Researcher: The target is large ribosomal subunit protein uL18c from Bathycoccaceae: MTPKEAKRQQRHRKIRSKISGSSERPRISVYRSNQHVYVQVIDDENQKTIAALGTMSASVKAVIGSEEWKGKTVESAEQVGKMLGAVCVEKGITQAVFDRGGFLYHGRVKAIADGARAAGVAM

The starting nanobody, numbered sequentially, is: QVQLQESGGGLVQPGGSLRLSCAASGSISSILFTGWYRQAPGKQREQVATIYKGGKTNYADSVKGRFTISRDNAKNTVYLQMNSLKPEDTAVYYCNALTRVSDGGYDISWGQGTQVTVSS

Computed backbone of the complex, before any changes:
Amino acid sequence: MTPKEAKRQQRHRKIRSKISGSSERPRISVYRSNQHVYVQVIDDENQKTIAALGTMSASVKAVIGSEEWKGKTVESAEQVGKMLGAVCVEKGITQAVFDRGGFLYHGRVKAIADGARAAGVAM
Amino acid sequence: QVQLQESGGGLVQPGGSLRLSCAASGSISSILFTGWYRQAPGKQREQVATIYKGGKTNYADSVKGRFTISRDNAKNTVYLQMNSLKPEDTAVYYCNALTRVSDGGYDISWGQGTQVTVSS
Repeated sequence: MTPKEAKRQQRHRKIRSKISGSSERPRISVYRSNQHVYVQVIDDENQKTIAALGTMSASVKAVIGSEEWKGKTVESAEQVGKMLGAVCVEKGITQAVFDRGGFLYHGRVKAIADGARAAGVAM
Repeated sequence: QVQLQESGGGLVQPGGSLRLSCAASGSISSILFTGWYRQAPGKQREQVATIYKGGKTNYADSVKGRFTISRDNAKNTVYLQMNSLKPEDTAVYYCNALTRVSDGGYDISWGQGTQVTVSS
């Protein structure tokens, strides 16, 4: 594990000490690599992943395209957020707590949250 | 399982208006959202507007105040009203829909596109 990844995980442990998801208000948790974003909707009370989506998902590629560089963009992250939010609302989930995953809240990470809000998920 | 058909494209002068239609057939109740996208020659496809099953809408900054997305549930049709058209709006316009499929997964259906040309 690289020092950069170790520091990210330390920041994430601190975030997790303060936030948790429930079945009614699950946690939207983000992971961001240089090439992709990955998002989970987690019910921590029941230790259950309710939904997951990322720029590698076939449904996302059907919207953004399959080219490798498409996973790096703010626009693609916003699309992931919108799709994830629509899935949440369809499952009756209209509120969530956002977990930035130890990443800064800007760029692709912020775009995911913005997309989910646009779809109807309050955070 | 959802099929989409666009219509309403054409040639219009700057400042004019067009109304695009996206008619849906098949498993309509499985649609989570319908969106409009556009692609100009030599450019990447960009999102224009989205309407969600619950009625929420959102727009690209470049079209806010000029374009309106709406839905007629009786006709299973989503519209894009495009006002104050500019040459920069020239593109092929596509609609898509996010749908739930039988195995708990999700899929995207696309229409075939309709050309909009704004030219002086």

Structures and outcomes here are all computed, so real binding may differ.

Does F33H+Y52W cost us any predicted binding? Binder Phe33 in CDR1 rests on target Met83 and Ala86, and Tyr52 in CDR2 on target Ala86, Ala118 and Ala119.

Modeller: Yes, a great deal. No reliable pose emerges. Histidine may be too polar for this helical surface, or tryptophan too bulky, but their effects can't be separated.

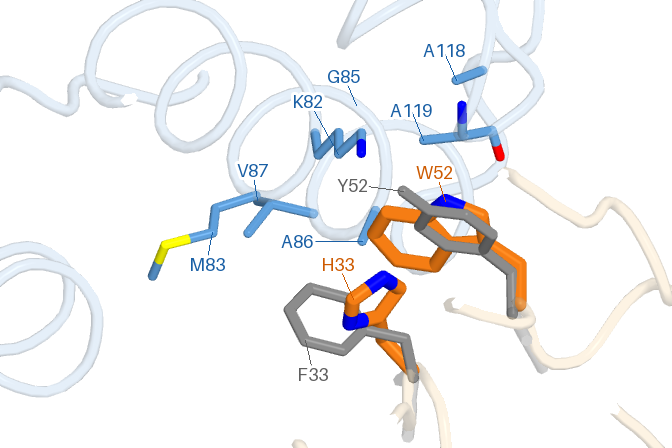
F33H+Y52W overlaid on the parent pose near target Met83, Ala86 and Ala118, with old side chains gray, new ones orange and target residues blue. Dashes in these pictures mark polar contacts in a single prediction; the discussion ignores those that don't recur across predictions.

Researcher: If we swap in L32N+N58W, does the modelled hold change? Binder Leu32 in CDR1 covers target Ala86, Val87 and Glu90; Asn58 in CDR2 hydrogen-bonds to target Lys82 and touches Ala118.

Modeller: Yes, it loosens sharply, and the placement becomes uncertain. Losing either the nonpolar cover or the lysine's partner could be responsible.

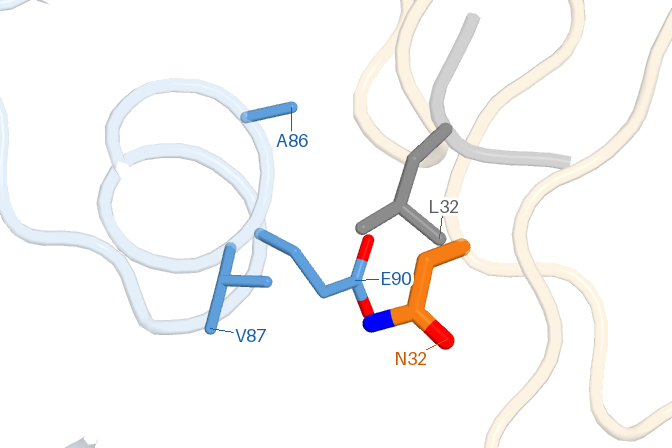
L32N beside target Ala86, Val87 and Glu90.

Researcher: Would K56I be expected to raise or lower binding? Binder Lys56 in CDR2 lies against target loop residue Gly120.

Modeller: Lower it greatly, most likely. Isoleucine only grazes target Ala118, Ala119 and Gly120. This edge may favor a polar side chain that can meet backbone or water.

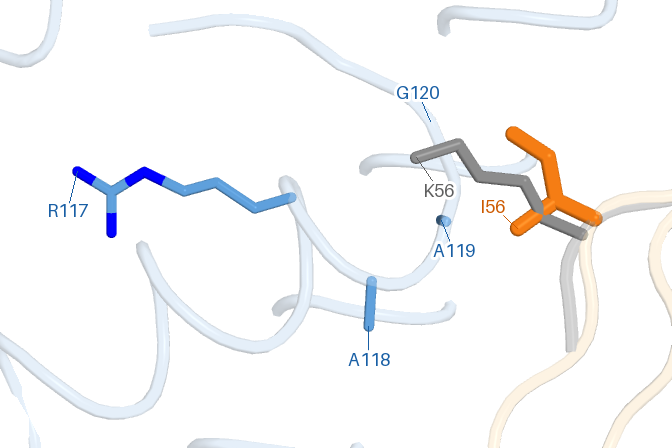
K56I beside target Ala118, Ala119 and Gly120.

Researcher: What happens to binding with L32R+N58P? Again we replace the binder's leucine over target Val87 and its asparagine bonded to target Lys82.

Modeller: It likely falls steeply, with no dependable pose. Arginine puts charge over a largely nonpolar patch, while proline lacks the amide and may distort the strand.

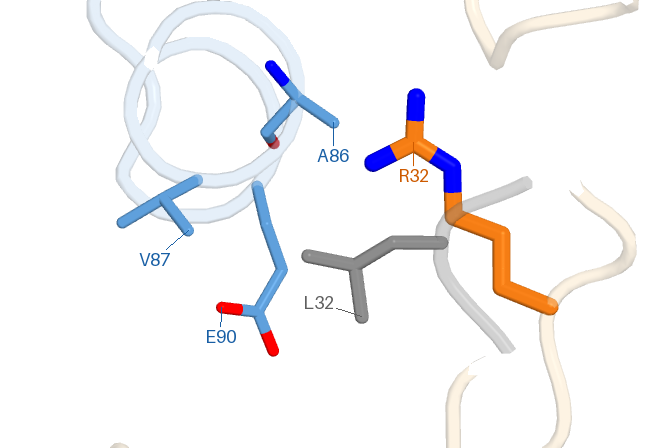
L32R overlaid on the parent pose near target Ala86, Val87 and Glu90.

Researcher: Would you expect Y52F+K56N to destabilise the complex? Those are the binder's tyrosine on the target alanines and its lysine at target Gly120.

Modeller: No, it is likely stabilised, and this becomes the parent sequence. Phe52 keeps the alanine contacts and adds target Lys82, while Asn56 hydrogen-bonds to the backbone of target Ala118. A less polar ring and a short amide both seem suitable, though either could supply the gain.

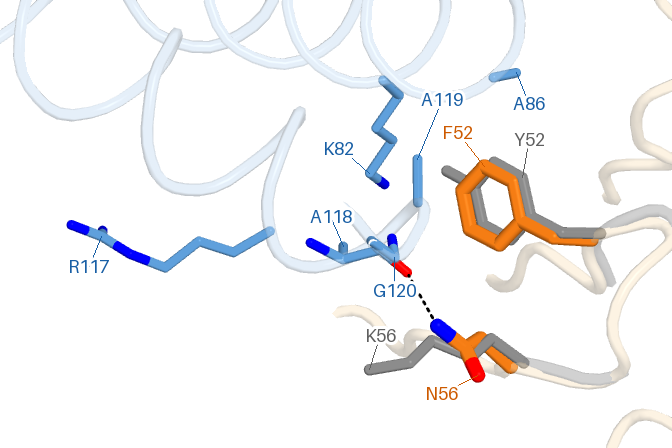
Y52F+K56N beside target Lys82, Ala86, Ala118 and Ala119.

Researcher: Does L32F+R100I hold on as well? Binder Leu32 touches target Ala86, Val87 and Glu90; Arg100 in CDR3 forms a salt bridge with Glu90, near the like-charged target Lys91.

Modeller: No, its predicted hold is far weaker, without a settled pose. Isoleucine removes possible repulsion but also the salt bridge, and phenylalanine may crowd the helix.

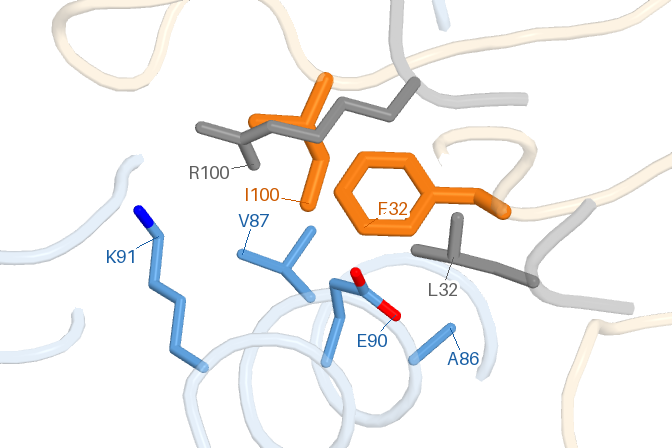
L32F+R100I beside target Val87, Glu90 and Lys91.

Researcher: Does F52Y+L98E cost predicted binding? Binder Phe52 sits on target Lys82 and the alanines, and Leu98 in CDR3 on target Met83.

Modeller: Yes, heavily, and the docking is unresolved. The starting design accommodates Tyr52, so I suspect the charge beside methionine, though that mutation isn't isolated.

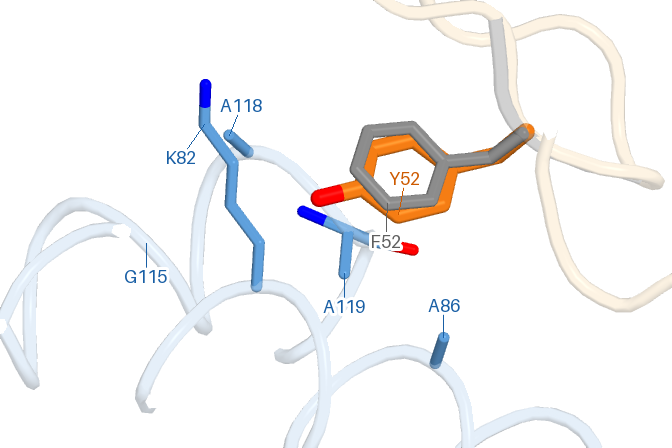
F52Y overlaid on the parent pose near target Lys82, Ala86 and Ala118.

Researcher: With L32Q+N96D, does the modelled hold differ? Binder Leu32 lies over target Ala86 and Val87, and Asn96 in CDR3 just brushes target Val63.

Modeller: Yes, it weakens greatly, leaving no trustworthy pose. Both mutations add polarity beside nonpolar target residues, where shedding water may be costly.

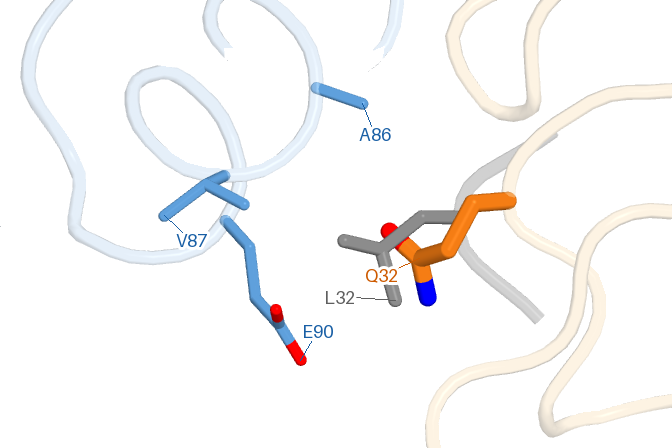
L32Q beside target Ala86, Val87 and Glu90.

Researcher: Would L32T+Y106G raise or lower binding? Like Leu32, binder Tyr106 in CDR3 touches target Val87, and it hydrogen-bonds to target Glu90.

Modeller: Lower it a lot, most likely. The binder finds no clear position. Both side chains shrink, probably uncovering the valine.

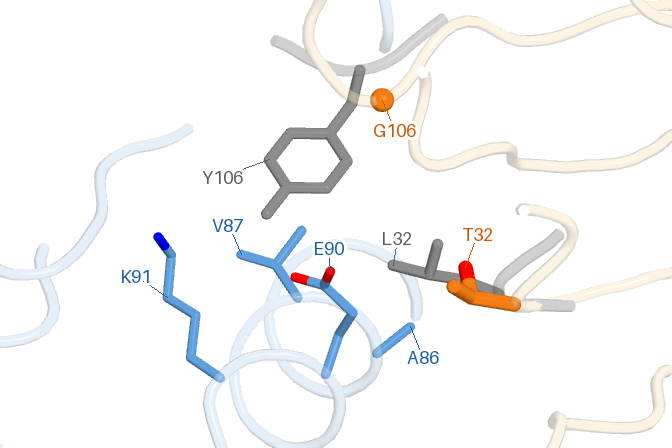
L32T+Y106G overlaid on the parent pose near target Val87 and Glu90.

Researcher: What happens with Y106L alone, replacing that tyrosine against target Val87 and Glu90?

Modeller: Binding likely drops sharply, and no pose is convincing. Being hydrophobic seems insufficient here; leucine lacks both the ring and the hydroxyl.

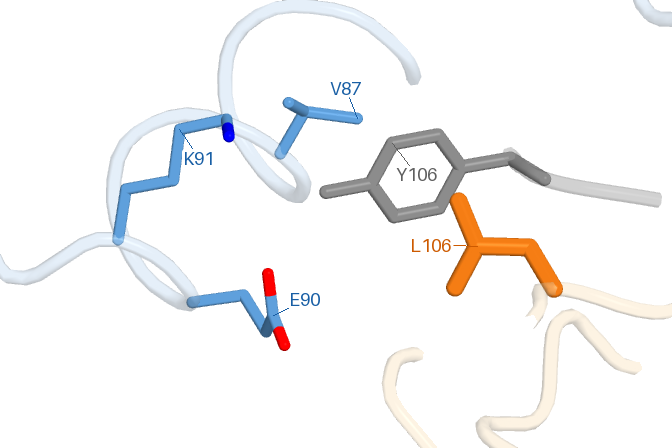
Y106L overlaid on the parent pose near target Val87, Glu90 and Lys91.

Researcher: Would F52M destabilise the complex? The binder's ring spans target Lys82, Ala86, Ala118 and Ala119.

Modeller: Yes, severely in the prediction, which gives no firm placement. Flexible methionine may cover those small alanines less well than a flat ring.

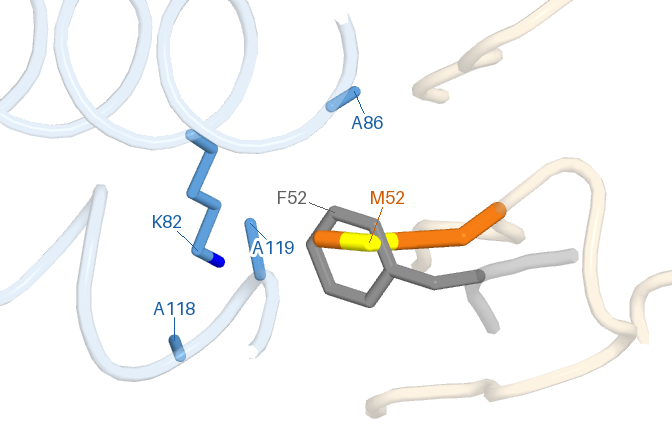
F52M beside target Lys82, Ala86, Ala118 and Ala119.

Researcher: Does I108S hold on as well? Binder Ile108 in CDR3 nestles against target Ala62, Val63 and Met83.

Modeller: No, it is predicted to hold less well. Serine only skims target Ser59, Ala62 and Val63, and binder Arg45 loses its hydrogen bond to the Val63 backbone. Serine is probably too small and polar for this spot.

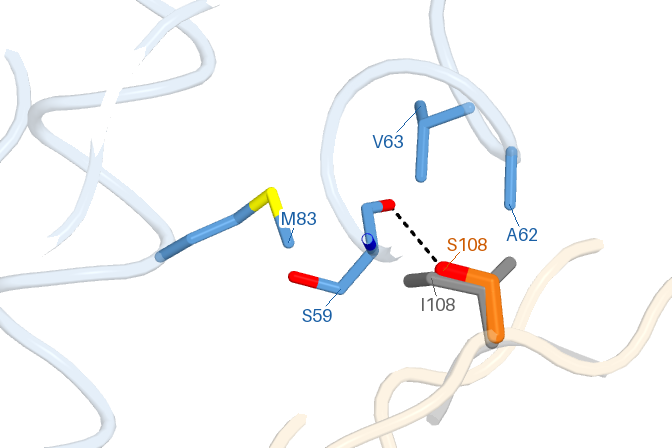
I108S beside target Ser59, Ala62, Val63 and Met83.

Researcher: Does T50V cost any binding? Binder Thr50 in CDR2 makes slight contact with target Lys82.

Modeller: No, it gains predicted binding and joins the parent sequence. Valine's contact is just as light. Binder Gln47 gains a hydrogen bond to target Gln79 as binder Tyr37 loses one, and binder Leu98 eases off target Met83. These shifts don't clearly explain the gain.

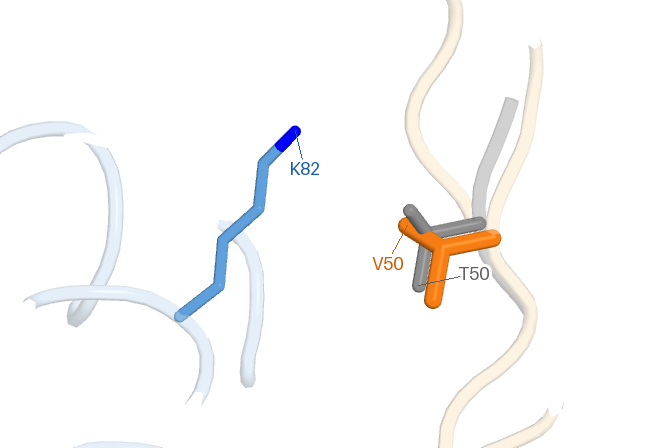
T50V beside target Lys82.

Researcher: If we swap in L98F+Y106F, does the hold change? Binder Leu98 now brushes target Met83 and Ala86, while Tyr106 meets target Val87 and bonds to Glu90.

Modeller: Not really; it is modelled as about the same, so the parent sequence stays. Phe98 rests on target Met83, Ala86 and Val87, and Phe106 keeps Val87 without the hydrogen bond. Binder Ile108 gains target Ser59, while binder Leu32 loses Ala86. The hydroxyl may be dispensable, or added packing may offset its loss.

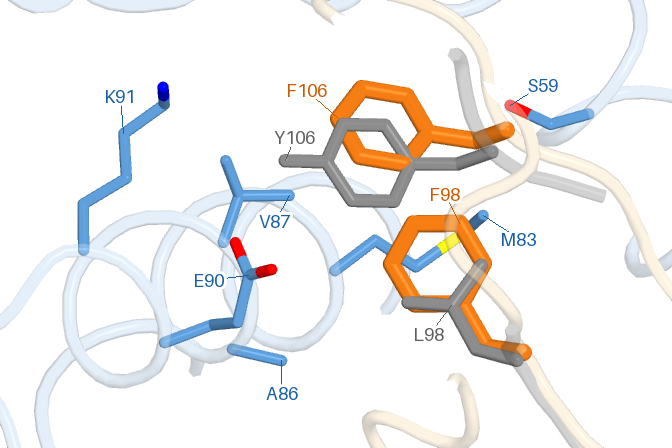
L98F+Y106F beside target Met83, Ala86, Val87 and Glu90.

Researcher: Would F52I raise or lower binding? It replaces the binder's ring on target Lys82 and the alanines.

Modeller: Lower it greatly, most likely, with no credible pose. As with methionine, a nonpolar chain apparently can't stand in for the ring.

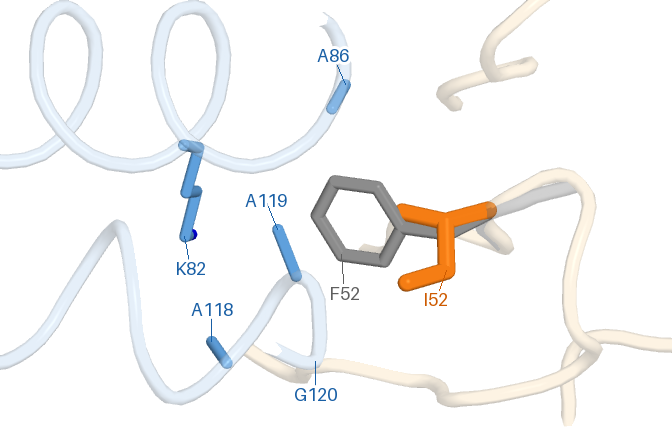
F52I overlaid on the parent pose near target Lys82, Ala86 and Ala118.

Researcher: What happens with S102A? Binder Ser102 in CDR3 has no lasting target contact.

Modeller: Binding likely stays put. Alanine makes no steady contact either, and the parent sequence keeps serine.

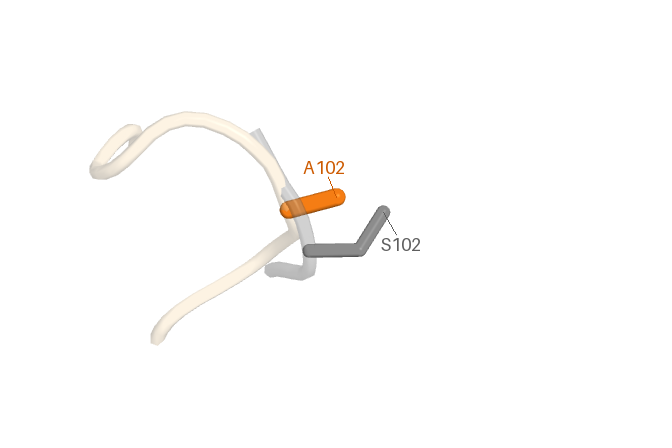
S102A, with no target residue close enough to draw.

Researcher: Which design is best overall?

Modeller: The one carrying T50V+Y52F+K56N, with a confidently modelled interface and far better predicted binding than the start: QVQLQESGGGLVQPGGSLRLSCAASGSISSILFTGWYRQAPGKQREQVAVIFKGGNTNYADSVKGRFTISRDNAKNTVYLQMNSLKPEDTAVYYCNALTRVSDGGYDISWGQGTQVTVSS

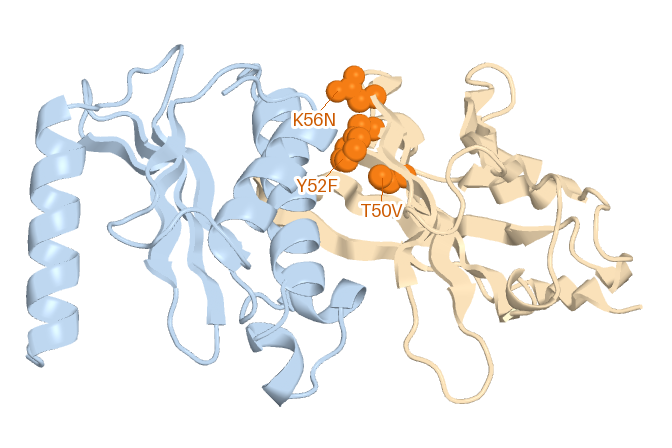
The final complex, target pale blue and binder pale orange, with changed side chains as orange spheres.

Researcher: What does this target want from a binder?

Modeller: The predictions favor nonpolar cover of its helices: binder Leu32 and Phe33 over target Met83, Ala86 and Val87, and Ile108 against target Ala62, Val63 and Met83. They favor modest aromatic rings at binder positions 52, over the alanines, and 106, over Val87, plus valine at 50.

Polar partners complete the modelled interface: binder Asn56 for the target Ala118 backbone, Gln47 and Asn58 for target Lys82, and Arg100 for target Glu90. The binder's framework Tyr37, Gln44 and Trp110 also make contact, though their importance is untested.

Avoid methionine or isoleucine at 52, isoleucine at 56, leucine at 106 and serine at 108. Replacing Leu32, Phe33, Asn58 or Arg100, or putting charge at 98, also looks risky, but that evidence comes only from paired mutations.